# Mutating an antibody Fv against a GIY-YIG domain-containing protein

## The starting design

The target is a GIY-YIG domain-containing protein, or possibly one domain of it.

Target sequence: MTDHVVYVLECADGSLYTGYTTDLDRRVAEHNAGSGAKYTRARTPVEVVYREHYDSRSTAMSREYEIKQHSRAEKERLVGLE

Starting Fv: VH: EVQLVESGGGLVQPGGSLRLSCAASEFTFDILQMSWVRQAPGKGLEWVSVIGLVGTTYYADSVKGRFTISRDNSKNTLYLQMNSLRAEDTGVYYCARILLRKFPYWGQGTLVTVSS VL: DIQMTQSPSSLSASVGDRVTITCQASQDSSYHLNWYQQKPGKAPKLLIFDASRLRTGVPSRFSASGSGTDFTFTISSLQPEDIATYYCHQALIGTYTFGQGTRLEIK

A model of the two together, with the target as the first chain:
């Protein structure tokens, strides 16, 4: 029932940010309004470039952690550039 | 493997309308930023429009108010509704996937001819 | 209003020649500049992204460099299959501008 979303944003400076939410549209609006994470606050506007859906918070948060450990090159592969 | 196939091109009179479609073969279509890029005969590439994941749209000044980009994620399909067509809109229209501000994947193009 | 100026607009060269194409942006692109190849009757193909990074599978004879407003694309030894039009492409936030293209032919 609850949709757990792990997502990746491209920030204004081209950097990539990984996050977790249960409502991606709301969370992206928060990021772009400057009410999101400290990292993205200085780097708006942001755009979603990747997401995964899970039925479980624990599974989603584990995946978020895994993606956060990715190098830039690994994230580029994940989003489909390479 | 990403495949993009455009359709809906054809001959239309000035002032007319045409709707282009782009079918995508990717299950993750709903997260893709998508674009239309056109090329007049013998001319260079001209960006037309972009649609982002959350439905944000951008248009080149030359088409604002006349063209509407949209998508139907349940059908993995991107659309371009073209109204009030002009002779200068003639060209091949490519569907393209945007990743990290690049166009790594393109369709084969569909020809639009606007002529009396 | 962003403009991309490619030079030359056309070029004729022999197999084995070194080919150089330049692209000048009207605004600072940093390294957010990409290069595409378009063969006749085909869709464009991304070769080099972020000013100098070669896409997987692109032959090593292709290279590029530059930052800011001035960018260079090079084919170190021209091959017959390199006949194409080459485009630079500036990718700033919300703006996608292509250069006018450089048509490359073999003598």
């Amino acid at each position: 029932m609850t949709d757990h979303v792990v997502y990746v944003l491209e920030c204004a400076d081209g950097s990539l940010y990984t996050g977790y939410t249960t409502d991606l549209d709301r969370r992206v609006a928060e990021h772009n309004a400057g009410s999101g994470a400290k990292y993205t606050r200085a780097r708006t506007p942001v755009e979603v470039v990747y997401r995964e859906h899970y039925d479980s918070r624990s599974t989603a948060m584990s995946r978020e952690y895994e993606i956060k450990q990715h190098s830039r090159a690994e994230k580029e592969r994940l989003v489909g550039l390479e | 493997e990403v495949q993009l196939v455009e359709s809906g091109g054809g001959l239309v009179q000035p002032g007319g309308s045409l709707r282009l479609s782009c079918a995508a073969s990717e299950f993750t279509f709903d997260i893709l930023q998508m674009s239309w890029v056109r090329q007049a005969p013998g001319k260079g590439l001209e960006w037309v429009s972009v649609i982002g994941l959350v439905g944000t749209t951008y248009y080149a000044d030359s088409v604002k108010g006349r063209f509407t980009i949209s998508r139907d994620n349940s059908k993995n399909t991107l659309y371009l509704q073209m109204n009030s067509l002009r002779a200068e809109d003639t060209g091949v229209y490519y569907c393209a996937r945007i990743l990290l501000r690049k166009f790594p994947y393109w369709g084969q193009g569909t020809l639009v001819t606007v002529s009396s | 209003d962003i403009q991309m100026t490619q030079s030359p607009s056309s070029l004729s060269a022999s197999v084995g020649d070194r080919v150089t194409i330049t692209c000048q942006a009207s605004q600072d692109s940093s390294y957010h500049l990409n290069w595409y190849q378009q063969k006749p009757g085909k869709a464009p193909k991304l070769l080099i992204f972020d000013a100098s990074r070669l896409r997987t599978g692109v032959p090593s004879r292709f290279s590029a460099s530059g930052s800011g407003t001035d960018f260079t694309f090079t084919i170190s030894s021209l091959q017959p299959e390199d006949i194409a039009t080459y485009y630079c492409h500036q990718a700033l936030i919300g703006t996608y501008t292509f250069g006018q293209g450089t048509r490359l032919e073999i003598k």

All structures and binding effects here are computed, not measured, and may be mistaken. Numbering runs sequentially along each chain rather than by an antibody scheme. Binder residues are labelled heavy-chain or light-chain; unlabelled residues belong to the target.

Heavy-chain D30, I31 and L53 sit along the target strand carrying V48, Y50 and R51. In CDR-H3, heavy-chain L99 lies against G80 and L81, and heavy-chain L100 against E10, V49 and V79. Heavy-chain R101 forms a salt bridge with E10 and hydrogen-bonds to the backbone of C11 and A12. Light-chain F49 touches L81, light-chain R53 pairs with E76, light-chain T56 hydrogen-bonds to E82, and light-chain I93 rests on P45.

Each variant is built on the best design so far and compared with it.

## Heavy-chain R101->D + light-chain R55->H + light-chain I93->Y

Under these mutations, predicted affinity falls steeply, and the model cannot place the binder reliably. An aspartate at heavy-chain 101 would put negative charge where arginine paired with E10. That is a plausible cause, but the light-chain changes, beside E82 and P45, could contribute.

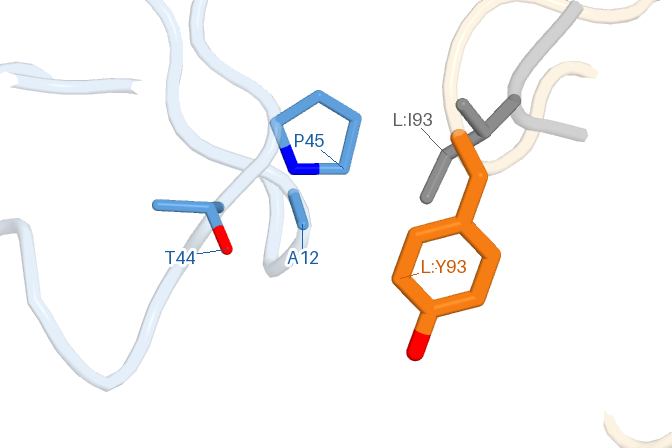
Light-chain I93->Y near target A12, T44 and P45, with the old side chain gray, the new one orange and target residues blue. Dashes in these pictures mark polar contacts in a single prediction; the discussion ignores those that don't recur across predictions.

## Heavy-chain Y58->R

The binder bearing this mutation is predicted to engage the target more tightly, and becomes the best design so far. Neither side chain at this CDR-H2 position holds a steady contact, though light-chain F49 now also touches E82. Added positive charge may suit the nearby E47, but the contacts do not establish that.

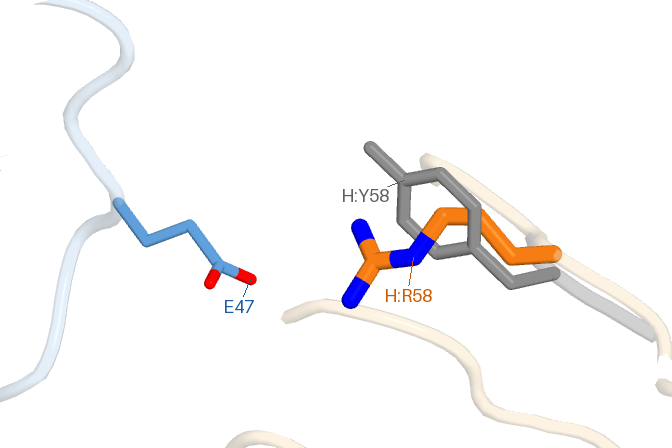
Heavy-chain Y58->R with target E47.

## Heavy-chain V54->I + light-chain F49->I + light-chain R53->F

With this variant, the binder is expected to bind more loosely. Heavy-chain I54 reaches V28, where valine only grazed D25 and V48. However, light-chain F53 cannot keep the E76 salt bridge, light-chain I49 retains L81 but not E82, and light-chain T56 loses its hydrogen bond. The light-chain losses probably outweigh the new packing.

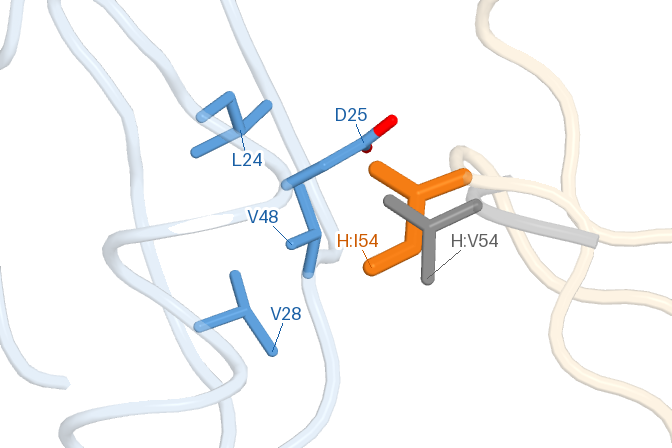
Heavy-chain V54->I with target L24, D25, V28 and V48.

## Heavy-chain K102->V

The modelled outcome is a loss of binding. Valine lies against L81 as lysine did, and contacts even appear elsewhere, including a salt bridge from heavy-chain R58 to E47. The contacts do not explain the decline, although removing a positive charge near an acidic surface may matter.

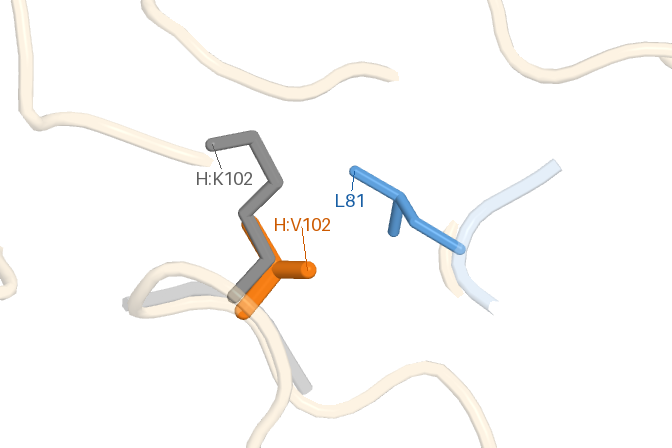
Heavy-chain K102->V with target L81.

## Heavy-chain R101->N + heavy-chain P104->H

This pair gives a worse predicted binder. Heavy-chain N101, short and neutral, only brushes E10, giving up the salt bridge and the backbone bonds to C11 and A12. Heavy-chain H104 adds just a faint touch on G80 and L81, and hydrogen bonds to E47 and E82 disappear elsewhere. Losing the arginine is the likelier cause.

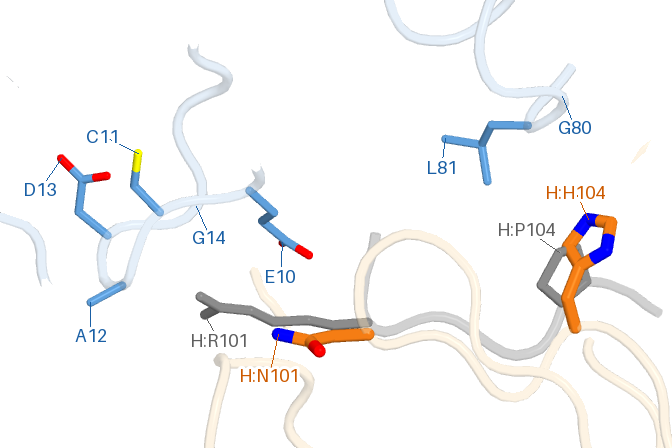
Heavy-chain R101->N + P104->H with target E10, C11, A12, D13, G14, G80 and L81.

## Heavy-chain Q33->E + light-chain I93->D

Under these mutations, computed affinity hardly moves, and neither is kept. Heavy-chain E33 trades a hydrogen bond to E47 for close contact between like charges, and light-chain D93 lets go of P45. New contacts elsewhere, with E47, V49 and R51, may compensate.

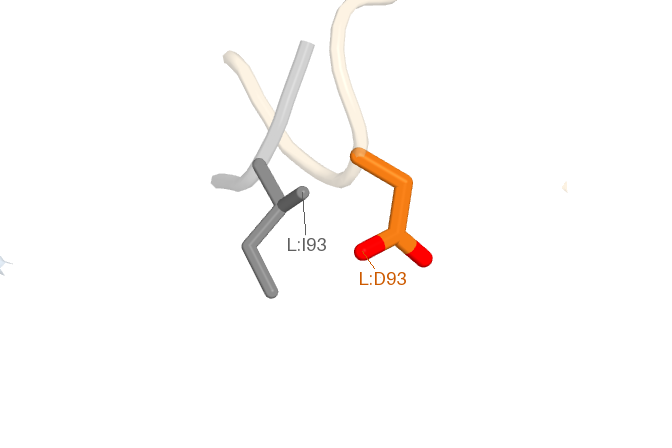
Light-chain I93->D, with the old binder overlaid on the new pose and no target residue near enough to draw.

## Light-chain H32->S

The binder bearing this mutation is predicted to engage about as tightly as the best design so far, which stands. Histidine in CDR-L1 hydrogen-bonded to the D13 backbone, while the smaller serine makes no lasting contact. That bond appears to contribute little.

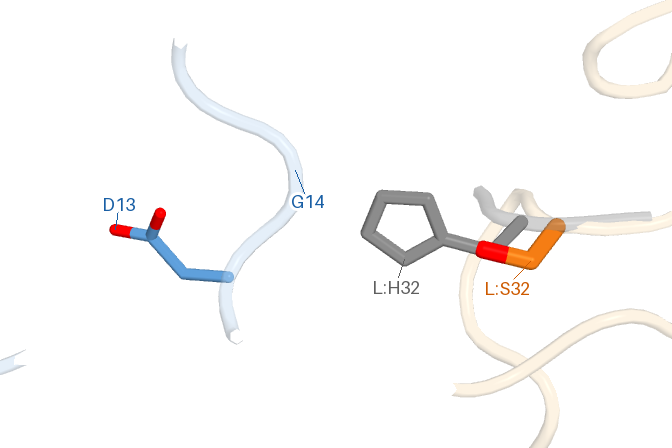
Light-chain H32->S with target D13 and G14.

## Heavy-chain K102->R + light-chain R55->D

With this variant, modelled binding loosens. Heavy-chain R102 leaves L81 and pairs with E76, but also approaches the positive R72. Light-chain R53 loses its own bridge to E76, so one pairing merely replaces another. Light-chain D55 gives up a slight touch on E82 and adds negative charge near it. Either mutation could be responsible.

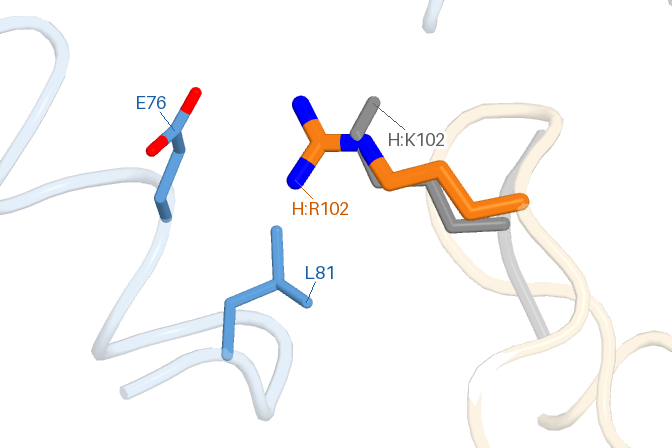
Heavy-chain K102->R with target E76 and L81.

## Heavy-chain L99->K + heavy-chain R101->Y + light-chain D50->A

The predicted outcome is a large loss, with no dependable pose. Light-chain A50 removes a like charge near E76, which should help in principle. But heavy-chain K99 brings charge to a nonpolar contact with G80 and L81, and heavy-chain Y101 cannot form a salt bridge with E10. The effects cannot be separated.

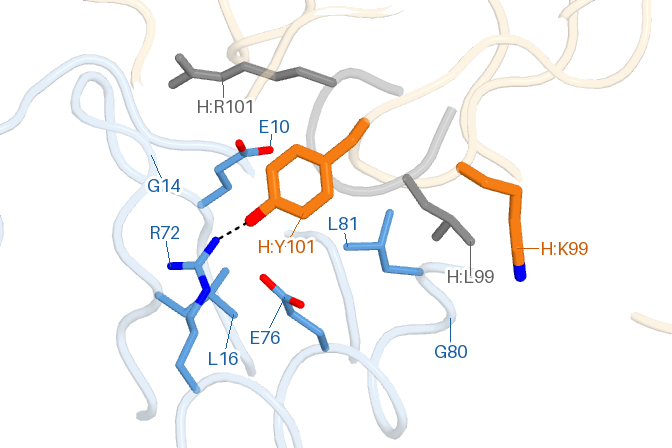
Heavy-chain R101->Y + L99->K with target E10, G14, L16, R72, E76, G80 and L81.

## Heavy-chain L100->N

This mutation gives a far worse predicted binder, whose position on the target becomes uncertain. Leucine was nestled among V49, V79, E10 and E76. Asparagine is similar in shape but polar, and probably pays to shed water without finding good hydrogen-bond partners. As a lone mutation, it marks this position as central.

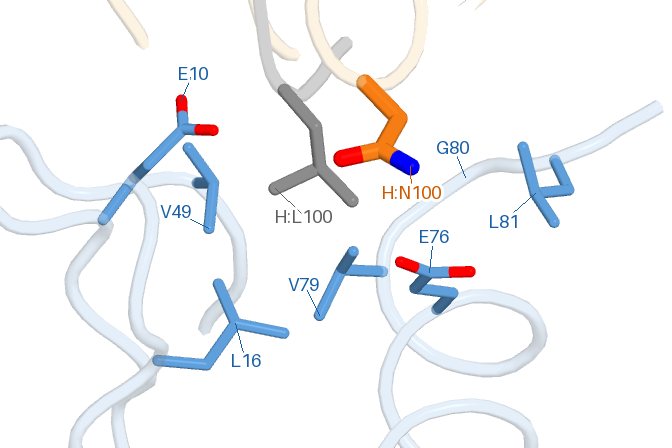
Heavy-chain L100->N with target E10, L16, V49, E76, V79, G80 and L81.

## Heavy-chain L32->F

Under this mutation, computed affinity drops sharply. The CDR-H1 leucine sat against V49; phenylalanine loses that contact and only skims V79. Heavy-chain L100 also loses E76, and small gains at Y50 and R51 do not compensate. The ring may fit poorly in a space suited to leucine.

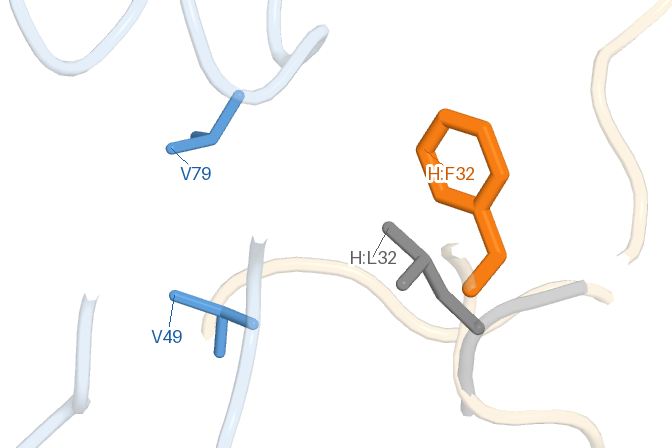
Heavy-chain L32->F with target V49 and V79.

## Heavy-chain L100->V + light-chain R55->S

The binder bearing these mutations is predicted to engage much less tightly, and no trustworthy pose emerges. Valine is nonpolar but shorter than leucine, so the patch around V49 and V79 may require reach as well as hydrophobicity. Light-chain R55 barely met E82, yet it has changed only in losing variants and cannot be excluded as a cause.

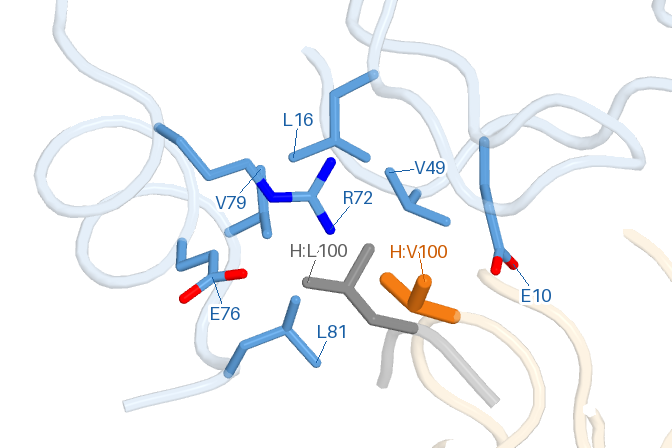
Heavy-chain L100->V with target E10, L16, V49, R72, E76, V79 and L81.

## Heavy-chain I31->N

With this variant, the binder is expected to bind more tightly, and the mutation is carried forward. In the preceding best design, isoleucine no longer held a steady contact. Asparagine lies against Y50 and R51 and hydrogen-bonds to the R51 backbone, while the backbones of heavy-chain D30 and L53 also bond to R51. A small amide seems to suit this strand's available polar groups.

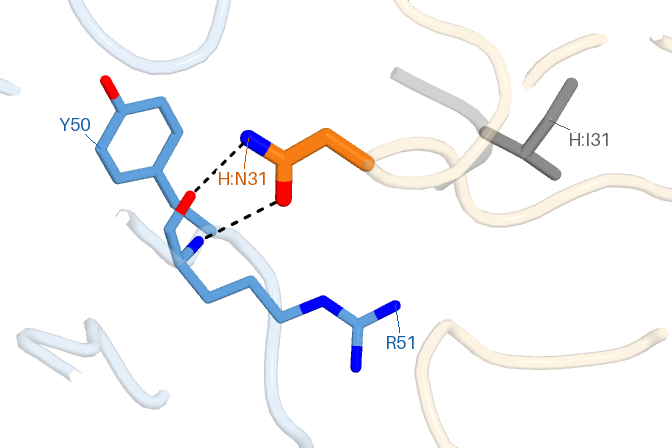
Heavy-chain I31->N with target Y50 and R51, the old binder overlaid on the new pose.

## Heavy-chain L53->I + light-chain G94->Y

The modelled outcome is an improvement, and both mutations are kept. Heavy-chain I53 retains V48, V49 and R51 but drops Y50 and the backbone hydrogen bond. Light-chain Y94 touches and hydrogen-bonds to E47, which glycine did not reach, and heavy-chain V54 settles against V48. The tyrosine offers a ready explanation, but is not tested alone.

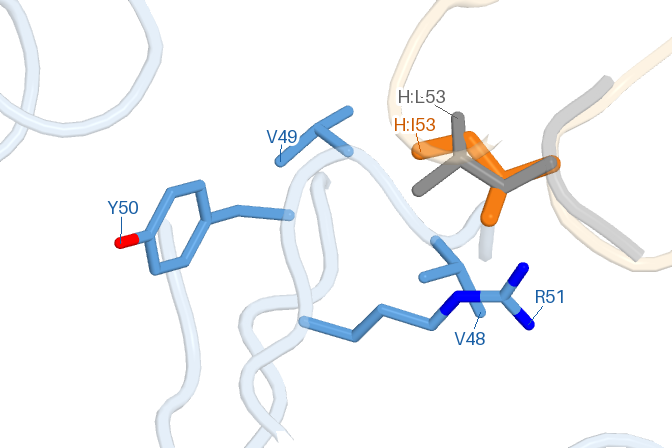
Heavy-chain L53->I with target V48, V49, Y50 and R51.

## Heavy-chain N31->F + light-chain Y94->T

This pair gives a much worse predicted binder. Heavy-chain F31 touches R51 and H53, but its side chain cannot hydrogen-bond to the strand. Light-chain T94 falls short of E47. Elsewhere, heavy-chain R97 loses its bond to the V79 backbone and light-chain I93 leaves P45. Removing both polar contacts together probably unsettles the interface.

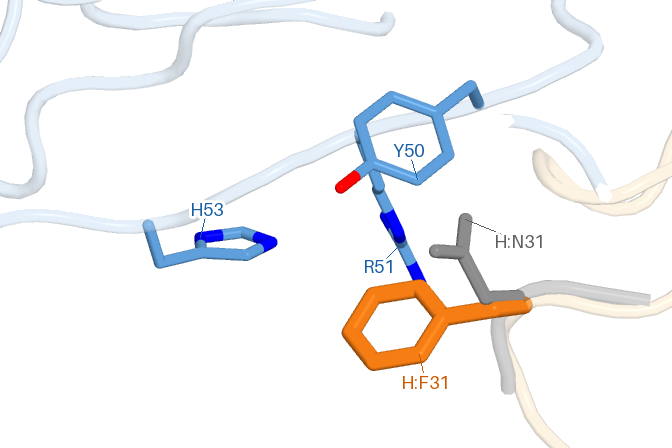
Heavy-chain N31->F with target Y50, R51 and H53.

## Heavy-chain V54->L + heavy-chain P104->L + light-chain H32->F

Under these mutations, predicted affinity rises, and all are carried forward. Heavy-chain L54 keeps L24 and V48 and extends to V28 on the helix. Light-chain F32 lies against D13 and G14, which histidine only grazed. Heavy-chain L104 lightly touches G80 and L81, while heavy-chain K102 leaves L81. Broader packing is the likely benefit, though no single mutation can be credited.

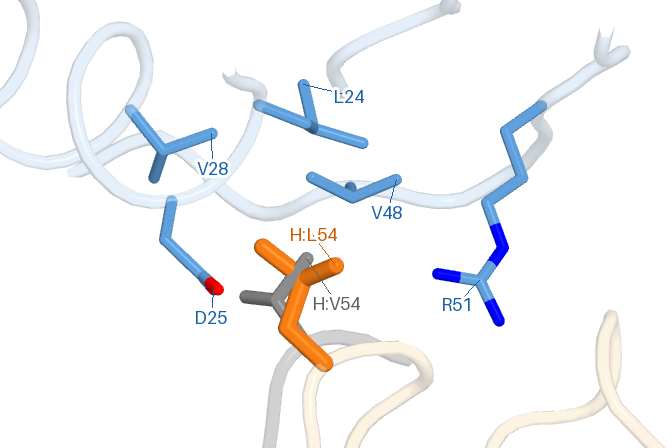
Heavy-chain V54->L with target L24, D25, V28, V48 and R51.

## Heavy-chain L99->P

The binder bearing this mutation is predicted to engage about as tightly as before, so leucine stays. Proline keeps G80 and L81 but loses V79. Heavy-chain K102 regains L81, and heavy-chain Q33 loses its bond to E47. This position appears to tolerate a smaller nonpolar residue.

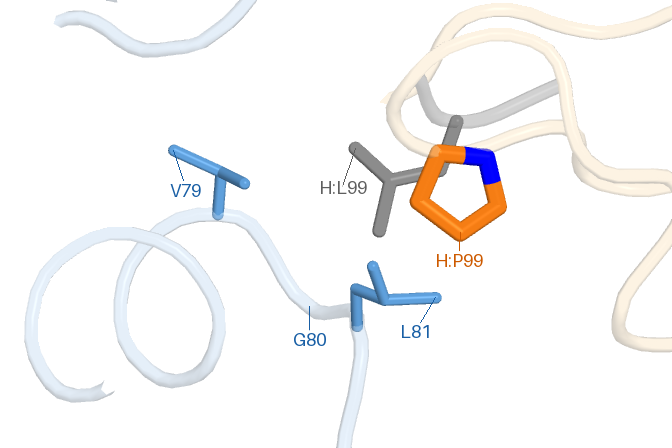
Heavy-chain L99->P with target V79, G80 and L81.

## Light-chain T56->N

With this variant, computed binding is essentially unchanged, and threonine stays. Its hydrogen bond to E82 gives way to a glancing contact. E82 ends the target chain and may be too mobile for that bond to be worth much.

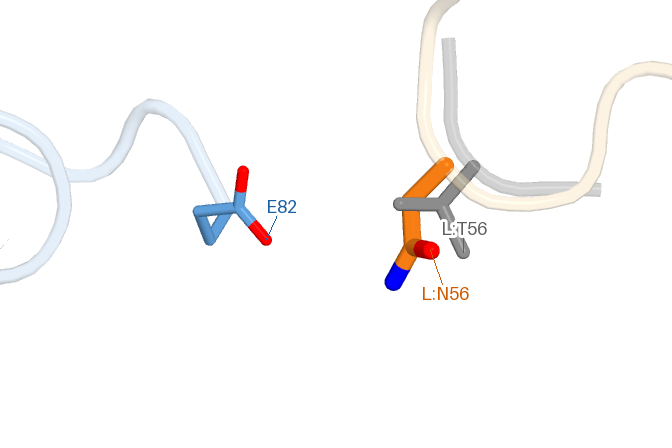
Light-chain T56->N with target E82.

## The best design overall

Final Fv: VH: EVQLVESGGGLVQPGGSLRLSCAASEFTFDNLQMSWVRQAPGKGLEWVSVIGILGTTRYADSVKGRFTISRDNSKNTLYLQMNSLRAEDTGVYYCARILLRKFLYWGQGTLVTVSS VL: DIQMTQSPSSLSASVGDRVTITCQASQDSSYFLNWYQQKPGKAPKLLIFDASRLRTGVPSRFSASGSGTDFTFTISSLQPEDIATYYCHQALIYTYTFGQGTRLEIK

This design carries heavy-chain I31->N + L53->I + V54->L + Y58->R + P104->L and light-chain H32->F + G94->Y. It is predicted to bind far better than the start, with a confidently modelled interface. Here heavy-chain R58 forms a salt bridge with E47, and light-chain Y94 rests on P45 instead of bonding to E47.

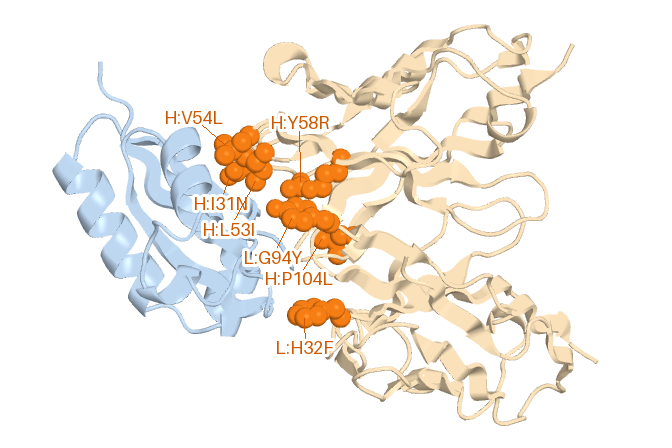
The final complex, with the target pale blue, the binder pale orange and side chains differing from the start as orange spheres.

## What this target wants

The predictions favor a CDR-H3 with leucine at heavy-chain 100, over the patch around V49, and arginine at heavy-chain 101, against E10 and the C11–A12 backbone. Every variant replacing either fares worse, although the arginine is never changed alone. Heavy-chain 99 accepts leucine or proline against G80 and L81.

Along the target strand, they favor asparagine at heavy-chain 31 for the R51 backbone, leucine at heavy-chain 32, and aliphatic side chains at heavy-chain 53 and 54 for V48 and its neighbors. Positive charge at heavy-chain 58 and light-chain 53 complements E47 and E76. Aromatics at light-chain 32 and 94 accompany gains, while the light-chain 56 hydrogen bond seems dispensable.

The predictions argue against a polar or shorter residue at heavy-chain 100, losing the charge at heavy-chain 101, replacing heavy-chain K102 with valine, and a bulky ring at heavy-chain 32 or, less certainly, heavy-chain 31.